The target was an acyl carrier protein from an unclassified Caballeronia.

Target sequence: MLAAKLMDLLKSVRPESDFSRSEDFLEDGLLDSFDMLTLVSTIDDEFDISIDGLDIVPDHFRNVQAISLLIARYGVTQ

Starting nanobody, numbered sequentially along the chain: QVQLQESGGGLVQAGGSLRLSCAASGSTDSIIVMGWYRQAPGKEREFVAGITRRGRTDYADSVKGRFTISRDNDTVYLQMNSLKPEDTAVYYCAAMVRDPQTDGGFIRYWGQGTQVTVSS

In silico complex, binder last:
Amino acid sequence: MLAAKLMDLLKSVRPESDFSRSEDFLEDGLLDSFDMLTLVSTIDDEFDISIDGLDIVPDHFRNVQAISLLIARYGVTQ
Amino acid sequence: QVQLQESGGGLVQAGGSLRLSCAASGSTDSIIVMGWYRQAPGKEREFVAGITRRGRTDYADSVKGRFTISRDNDTVYLQMNSLKPEDTAVYYCAAMVRDPQTDGGFIRYWGQGTQVTVSS
């Protein structure tokens, strides 16, 4: 459920990208820093959290698992 | 509908400073991220700096410590210090805007660009 919701958010930010076939969104060019900031703002709104600026680094956004682990630190599970 | 207008570009000597401005108008309440890209002749457009409505920022590695992005309502600024000839480019303001016509969709807007030329 969480992974599917995160995939939907990614597609809303970059509808032209196929995230399902990538193991590293940043190395594969599917996201840039502007997209990361967009995703952060969207996640904050969707889950009613406030991701710390120090957590806005590429390693946390390379794949759905990384994003899931990040937001789990803010109490978002499942 | 969002319109973006850049200003503040120009010619400056290496080591100098410039401050770019980008004023947004129209449906600006729906803007969630604003920022700057740049494009040098013969190169692809590249991210420079961005800022969210909550004030979170990110910078390209090549400009960290030299450039500072800030936001005052619907105007975004890029303070560029310690400029290098490699910073010569057309700088474009960008905004990511929530699309009220779609559930969860976004529209990306671009300014017309402002030239920055750094002479050595």

All structures and binding effects described here were computed, and would need to be confirmed by experiment.

## Mutant 1: I32T, R56G, M96T, G104L

The starting nanobody served as the reference. Its I32 (CDR1) lay against target T38, and R56 (CDR2) hydrogen-bonded to target S50 and the I51 backbone while resting on I56. In CDR3, M96 covered target F34 and T38, and the G104 backbone bonded to target S12.

With all four changed, computed binding stayed about level, and the reference was kept. The bonds from positions 56 and 104 disappeared, but T96 preserved the packing and T32 made a backbone hydrogen bond with target S41. Gains and losses may have cancelled.

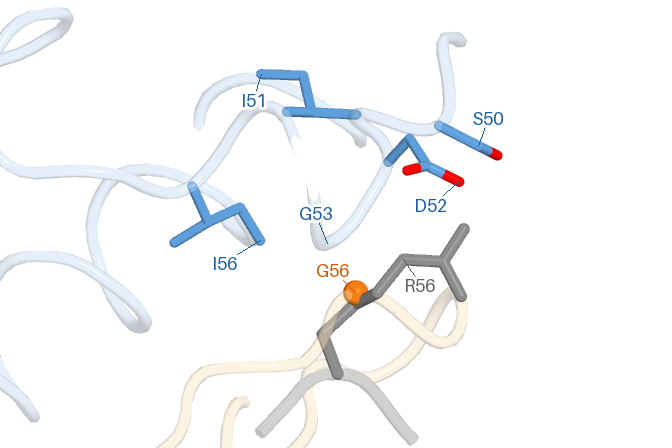
R56G beside target S50, I51 and I56, with the old side chain gray, the new one orange and target residues blue. In every panel, a dashed line is a polar contact in that particular model; the text goes by what most predictions agree on, which may be fewer bonds.

## Mutant 2: G50L

Binder G50, in CDR2, only grazed target L37. Replacing it with leucine sent computed binding sharply down.

L50 reached target S33, F34 and L37, while binder D58 lost its contact with L37. The space left by glycine was probably needed to seat this target helix, so filling it added contacts but spoiled the fit.

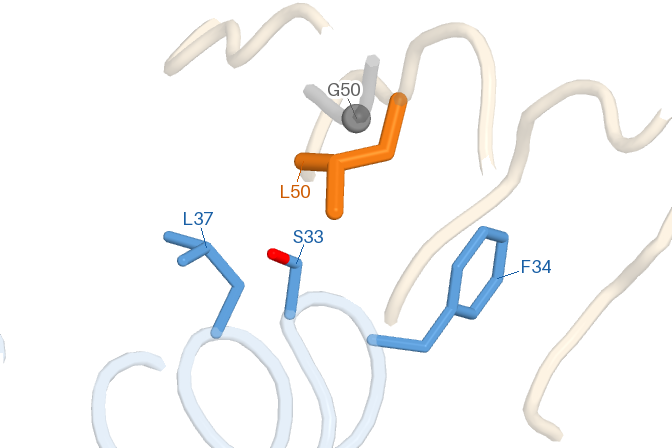
G50L with target S33, F34 and L37.

## Mutant 3: G50K, D58R, A94S, R98I

Besides G50 near target L37, this mutant altered D58, which hydrogen-bonded to target S33 and touched L37. It also replaced A94, which sat against target F34, and R98, which formed a salt bridge with target D45.

Computed binding fell steeply, and no reliable complex emerged. A lysine crowded against the helix was a plausible cause, though the four changes could not be separated.

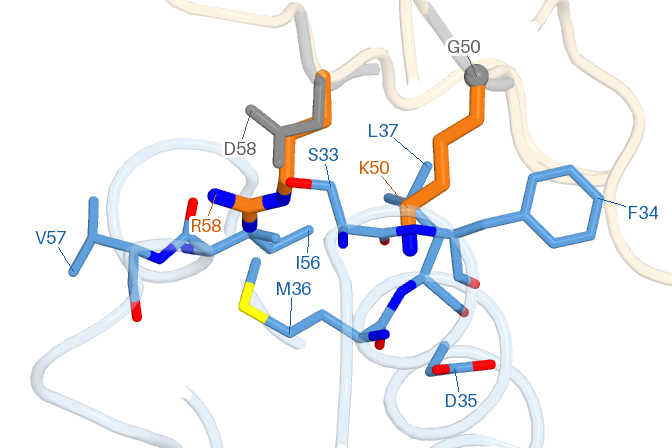
D58R and G50K overlaid on the reference pose, near target S33, F34 and L37.

## Mutant 4: T52L, T102L

Binder T52 in CDR2 rested on target L37, whereas T102 in CDR3 had no lasting partner. With leucine at both, computed binding went down a long way.

L52 touched target L37 and V40, and L102 remained free. Binder R54 lost its packing on target D44 and its bond to the I49 backbone, and binder F106 left target T42. These shifts suggested a disturbed fit but hardly explained so large a drop.

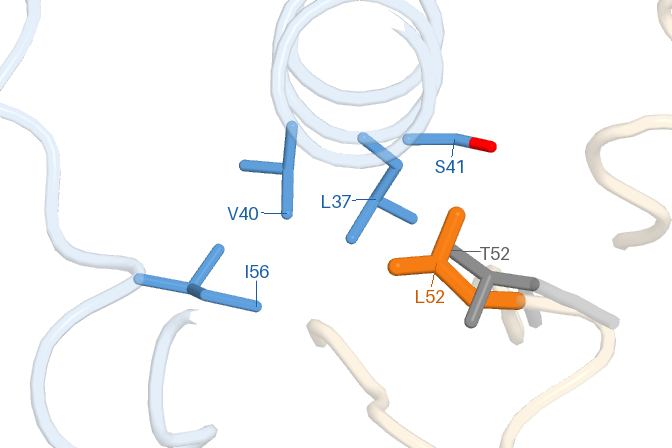
T52L with target L37, V40 and S41.

## Mutant 5: R56T, R108K

Binder R56 bonded to target S50 and I51, and R108 in CDR3 paired with target D35 despite the like charge of target R14 nearby. Shortening both lowered computed binding.

T56 held on to the I51 backbone and I56 but not S50, while K108 lay against target F34 without the salt bridge. Lysine has less reach and fewer hydrogen-bond donors than arginine, which may have mattered, although either change could have been responsible.

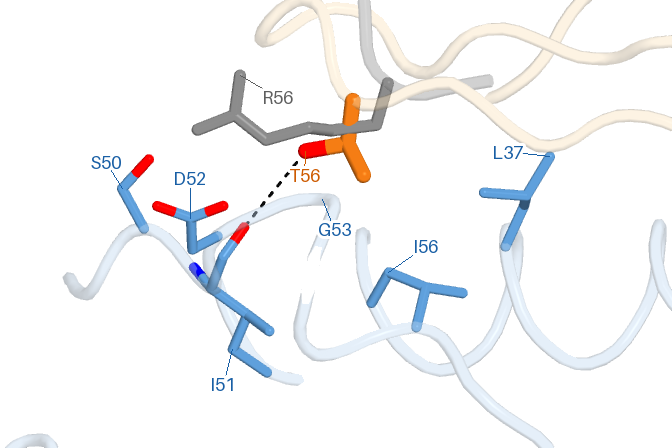
R56T with target S50, I51 and I56.

## Mutant 6: M34W, T52L, R56T, D58L

Binder M34 in CDR1 barely met target F34. In CDR2, T52 and D58 both touched target L37, D58 also bonded to target S33, and R56 held the target's S50–I56 loop.

Computed binding went up, and this mutant became the reference. L58 settled against target S33, L37 and I56, and L52 stayed on L37. W34 and T56 made only glancing contact, while binder R54 took over the bond to the target I51 backbone. Exchanging a charge for leucine on a largely nonpolar patch was the likeliest benefit. T52L and R56T had each appeared in a poorer mutant, so their effects may have depended on their companions.

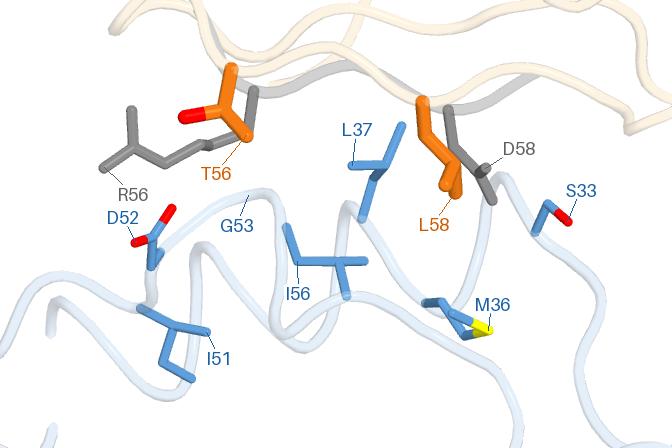
D58L and R56T with target S33, L37, I51 and I56.

## Mutant 7: I32T, G50E, A95R, G105Y

Binder I32 packed against target T38. The other three residues were small and made only faint contact: G50 with target L37, A95 with F34 and G105 with S12.

A large fall in computed binding followed, with no dependable pose to inspect. Enlarging three small residues, two into charged ones, may have left too little room, and position 50 was again a suspect.

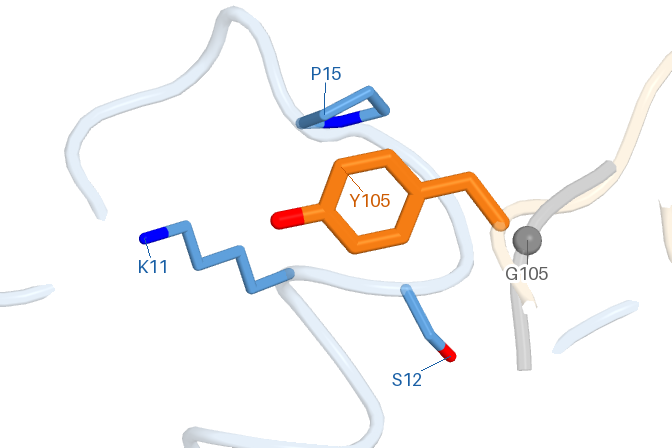
G105Y near target K11, S12 and P15.

## Mutant 8: I51T, L52S, L58Y, G104F

In the binder, I51 skimmed target L37, L52 packed against it, and L58 spanned target S33, L37 and I56. G104 lay lightly by target S12. Together, the changes took computed binding far down.

S52 scarcely reached L37, and Y58 traded L37 for target M36, while T51 and F104 added little. Binder R54 also switched partners. Removing both leucines from around L37 probably did much of the damage.

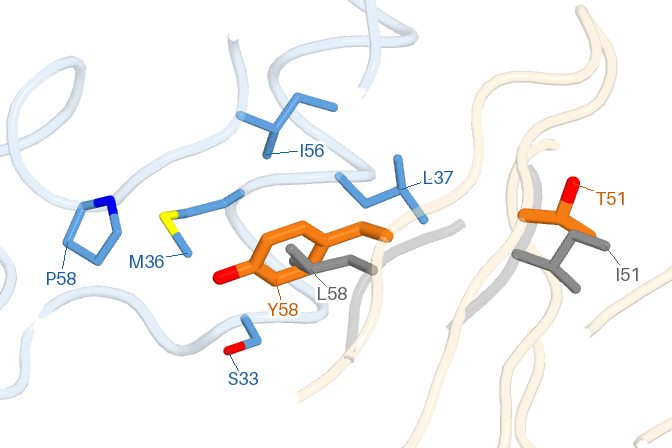
L58Y and I51T with target S33, M36, L37 and I56.

## Mutant 9: G50Q

Binder G50, still just brushing target L37, was changed alone to glutamine. Computed binding dropped heavily, and the complex could not be placed with confidence.

Nonpolar leucine and neutral, polar glutamine had now each been harmful alone, and both mutants with a charge here had fared badly. Size was the likely common problem.

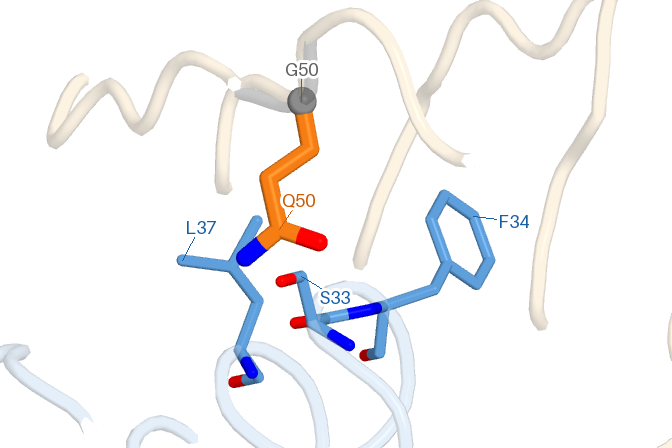
G50Q overlaid on the reference pose, with target S33, F34 and L37.

## Mutant 10: G105S, F106Y

In CDR3, G105 hardly touched target S12, while F106 lay across target S12, V13 and T38. Adding a hydroxyl group at each position left computed binding essentially unchanged, and the reference stood.

S105 stayed marginal. Y106 kept the ring's contacts and hydrogen-bonded to target T42, a bond that may only have repaid the cost of taking its hydroxyl out of water.

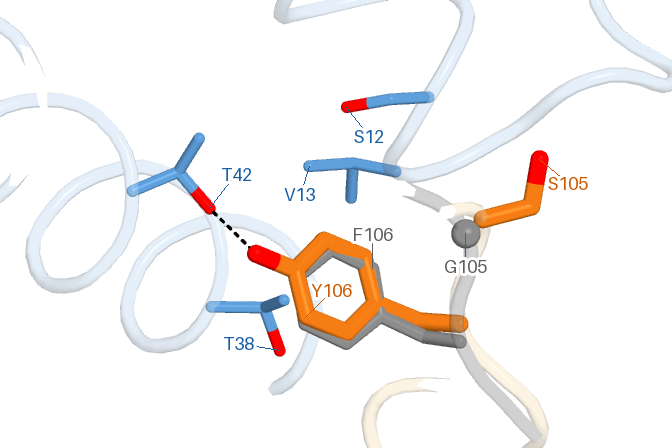
F106Y and G105S with target S12, V13, T38 and T42.

## Mutant 11: L58A, R98Y, T102S, F106L

Binder L58 covered target S33, L37 and I56, and F106 covered target S12, V13 and T38. Neither R98 nor T102 had a steady partner in this reference. Computed binding declined.

A58 retained only L37, L106 no longer reached T38, and Y98 and S102 found no partners. Shrinking two packing side chains seemed the most likely cause.

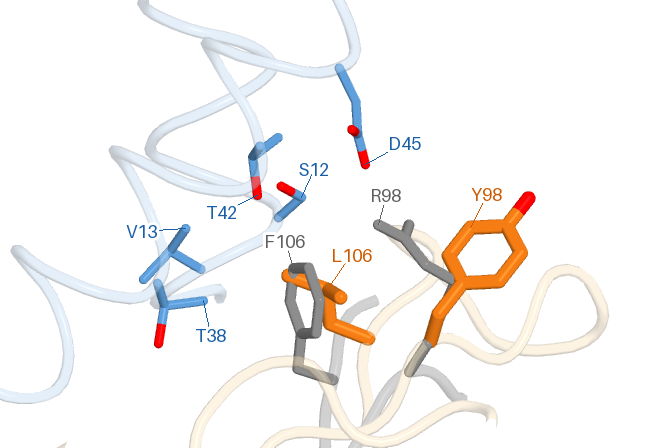
F106L and R98Y with target S12, V13, T38 and D45.

## Mutant 12: G104K

Binder G104, in slight contact with target S12, became lysine. Computed binding barely moved, and the change was not kept.

K104 formed a backbone hydrogen bond with S12 but no salt bridge. The position evidently had room for a long side chain, though this one found nothing useful to do.

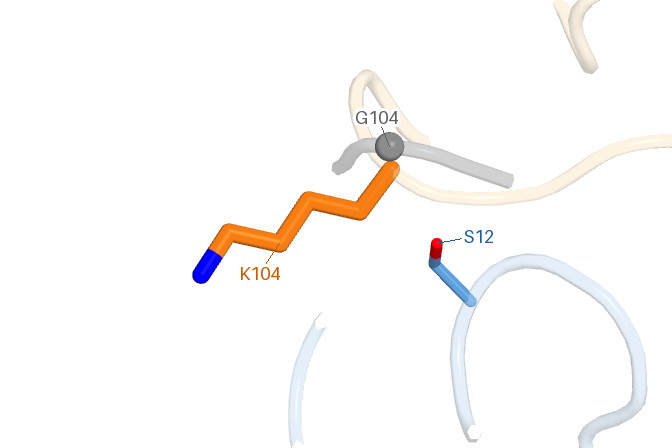
G104K with target S12.

## Mutant 13: P100R, G104F

Both changes fell in CDR3, where P100 had no steady target contact and G104 just reached target S12. Computed binding rose, making this the new reference.

F104 packed against target L9 and made a backbone hydrogen bond with S12, and binder F106 regained target T42. R100 had no stable partner. The ring's nonpolar contact offered a likely explanation, but it had not formed in mutant 8, so replacing the rigid proline may also have helped the loop settle.

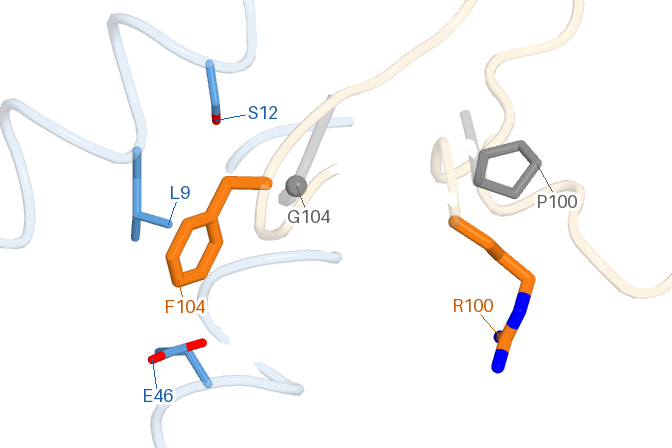
G104F and P100R with target L9, S12 and E46.

## Mutant 14: L58S

Binder L58, lying on target S33, L37 and I56, was changed alone to serine. Down went computed binding.

S58 still touched L37 and I56 but lost S33, and new contacts by neighboring binder residues did not compensate. A small polar side chain probably covered this patch less well, supporting the idea that leucine had contributed in mutant 6.

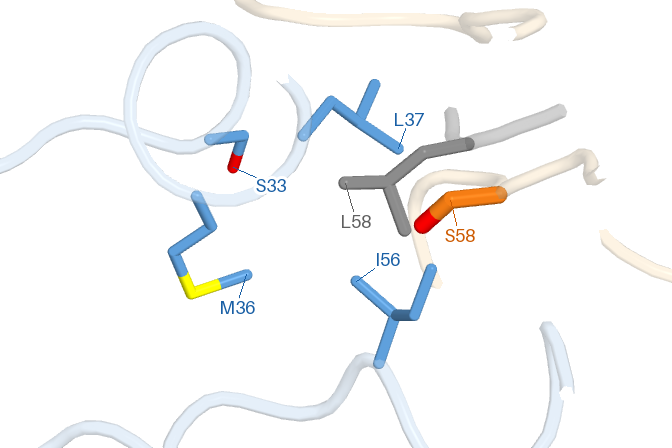
L58S with target S33, L37 and I56.

## Mutant 15: T102L

Binder T102 still had no lasting contact with the target. Changing it alone to leucine raised computed binding, and the mutant became the reference.

L102 made no steady contact either, but nearby F104 now also packed against target K5, D8 and T42. The benefit was probably indirect, through the shape of CDR3. The same change had been part of the much poorer mutant 4, where F104 was absent.

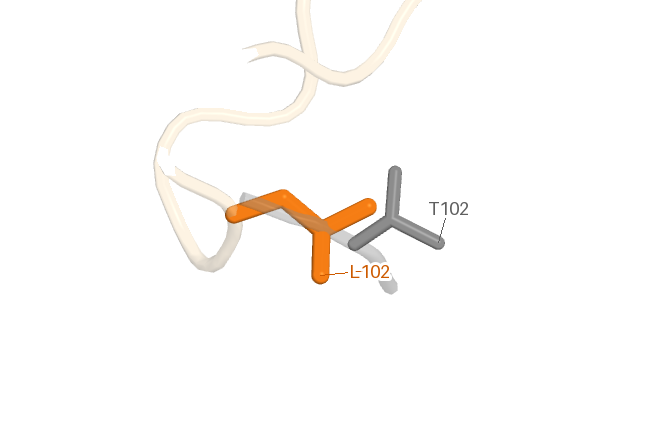
T102L, with no target residue close enough to be drawn.

## Mutant 16: I32G, L52F, L58F, F106I

Binder I32 now rested on target S41, L52 on target L37, and L58 on S33 and L37. F106 spread over target L9, S12, V13, T38 and T42. The four changes brought computed binding down markedly.

G32 nearly lost S41, and I106 lost L9. F52 and F58 touched more of the target, yet binder V33 left target T38 and binder A94 left target F34. The bulky rings may have levered the helix out of its seat.

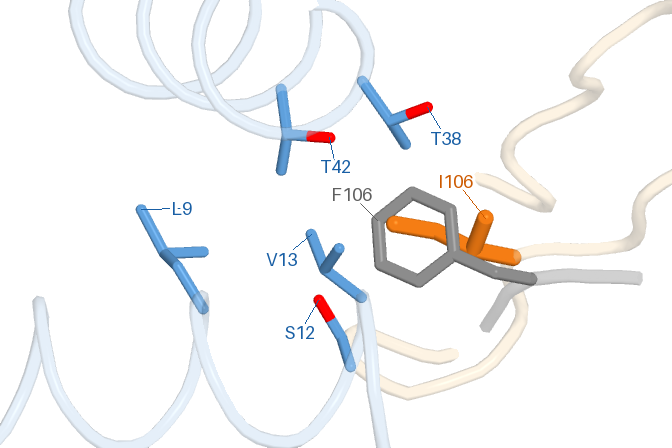
F106I with target L9, S12, V13, T38 and T42.

## Mutant 17: I32Q

Binder I32, packed against target S41, was exchanged for glutamine. The result was lower computed binding.

Q32 only brushed S41, and the salt bridges from binder R98 to target E46 and from binder R100 to target D45 disappeared. Compact, branched isoleucine may have braced this edge of the interface better than a flexible amide could.

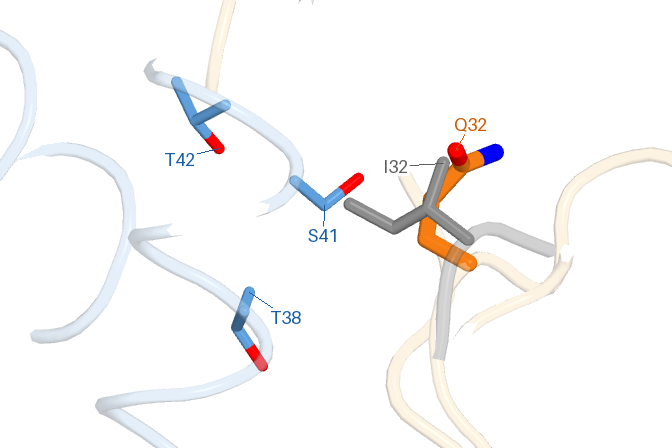
I32Q with target T38, S41 and T42.

## Mutant 18: V33I, F106N

Binder V33 in CDR1 sat against target F34, L37 and T38, while F106 filled the patch around target V13 and T38. Computed binding went down sharply.

I33 kept the valine's partners, but N106 was left with only a faint touch on V13. Loss of the ring was the likelier cause, although the larger I33 could have helped push binder I32 and A94 off the target.

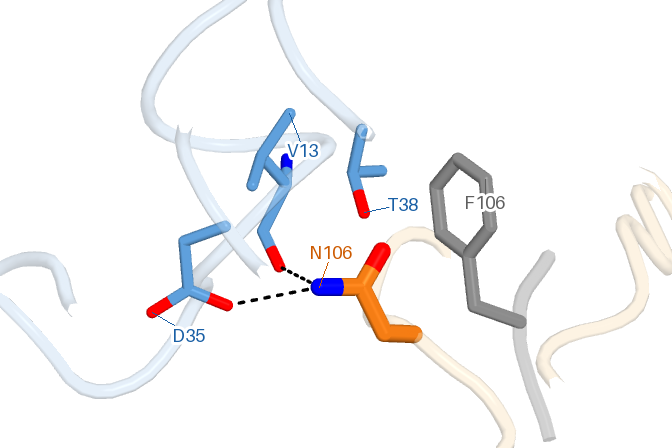
F106N near target V13, D35 and T38, with the old binder overlaid on the new pose.

## Mutant 19: D103S

Binder D103 in CDR3 made only marginal contact with target E46. With serine there, computed binding held steady, and the reference was retained.

S103 had no stable partner. Any repulsion between the two acids had apparently been too weak to matter.

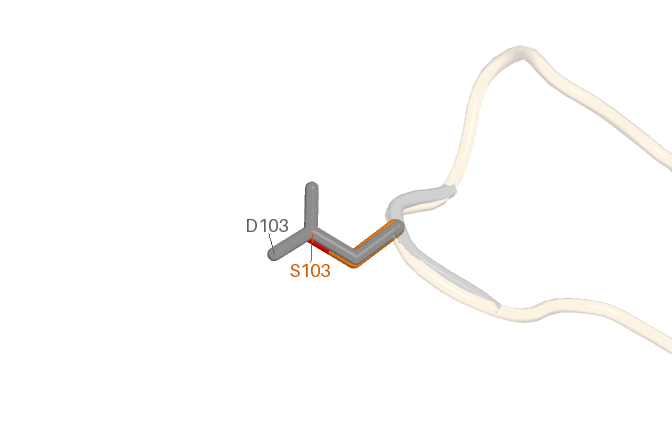
D103S, with no target residue close enough to be drawn.

## The best design

Mutant 15 was the best overall, with a confidently modelled interface and computed binding far above that of the start. It carried M34W, T52L, R56T, D58L, P100R, T102L and G104F.

Final sequence: QVQLQESGGGLVQAGGSLRLSCAASGSTDSIIVWGWYRQAPGKEREFVAGILRRGTTLYADSVKGRFTISRDNDTVYLQMNSLKPEDTAVYYCAAMVRDRQLDFGFIRYWGQGTQVTVSS

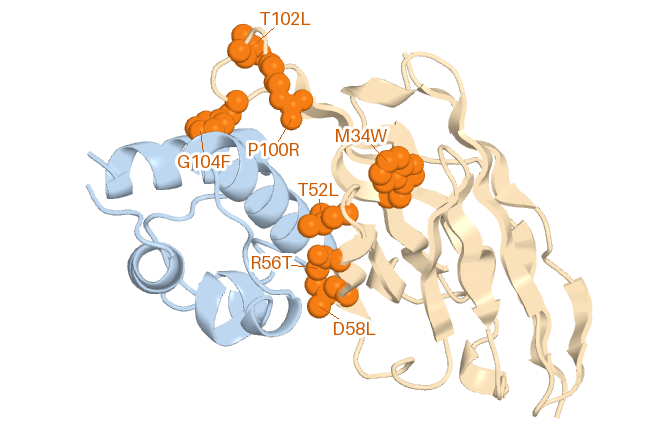
The final complex, with the target pale blue, the binder pale orange and the changed side chains as orange spheres.

## What the target wanted

The predictions favored a close, mostly nonpolar cradle for the target helix bearing F34, L37 and T38. Binder V33, Y37, F47, A94 and M96 surrounded F34, leucines at 52 and 58 covered L37, and I32 braced target S41. Glycine at binder position 50 appeared to leave essential room.

In CDR3, the models favored rings at 104 and 106 against target L9, S12, V13 and T42. Tyrosine was tolerated at 106, and leucine at 102 helped without steady contact of its own. Around this core, binder R54 paired with target D44, R98 with D45 and E46, R100 with D45, and R108 with D35, although none of these arginines was tested alone.

The predictions argued against any side chain at 50, serine at 58 and glutamine at 32. Less directly, they disfavored rings at 52 or 58 and loss of the ring at 106. Extra contacts were favored only when the central helix could apparently stay seated.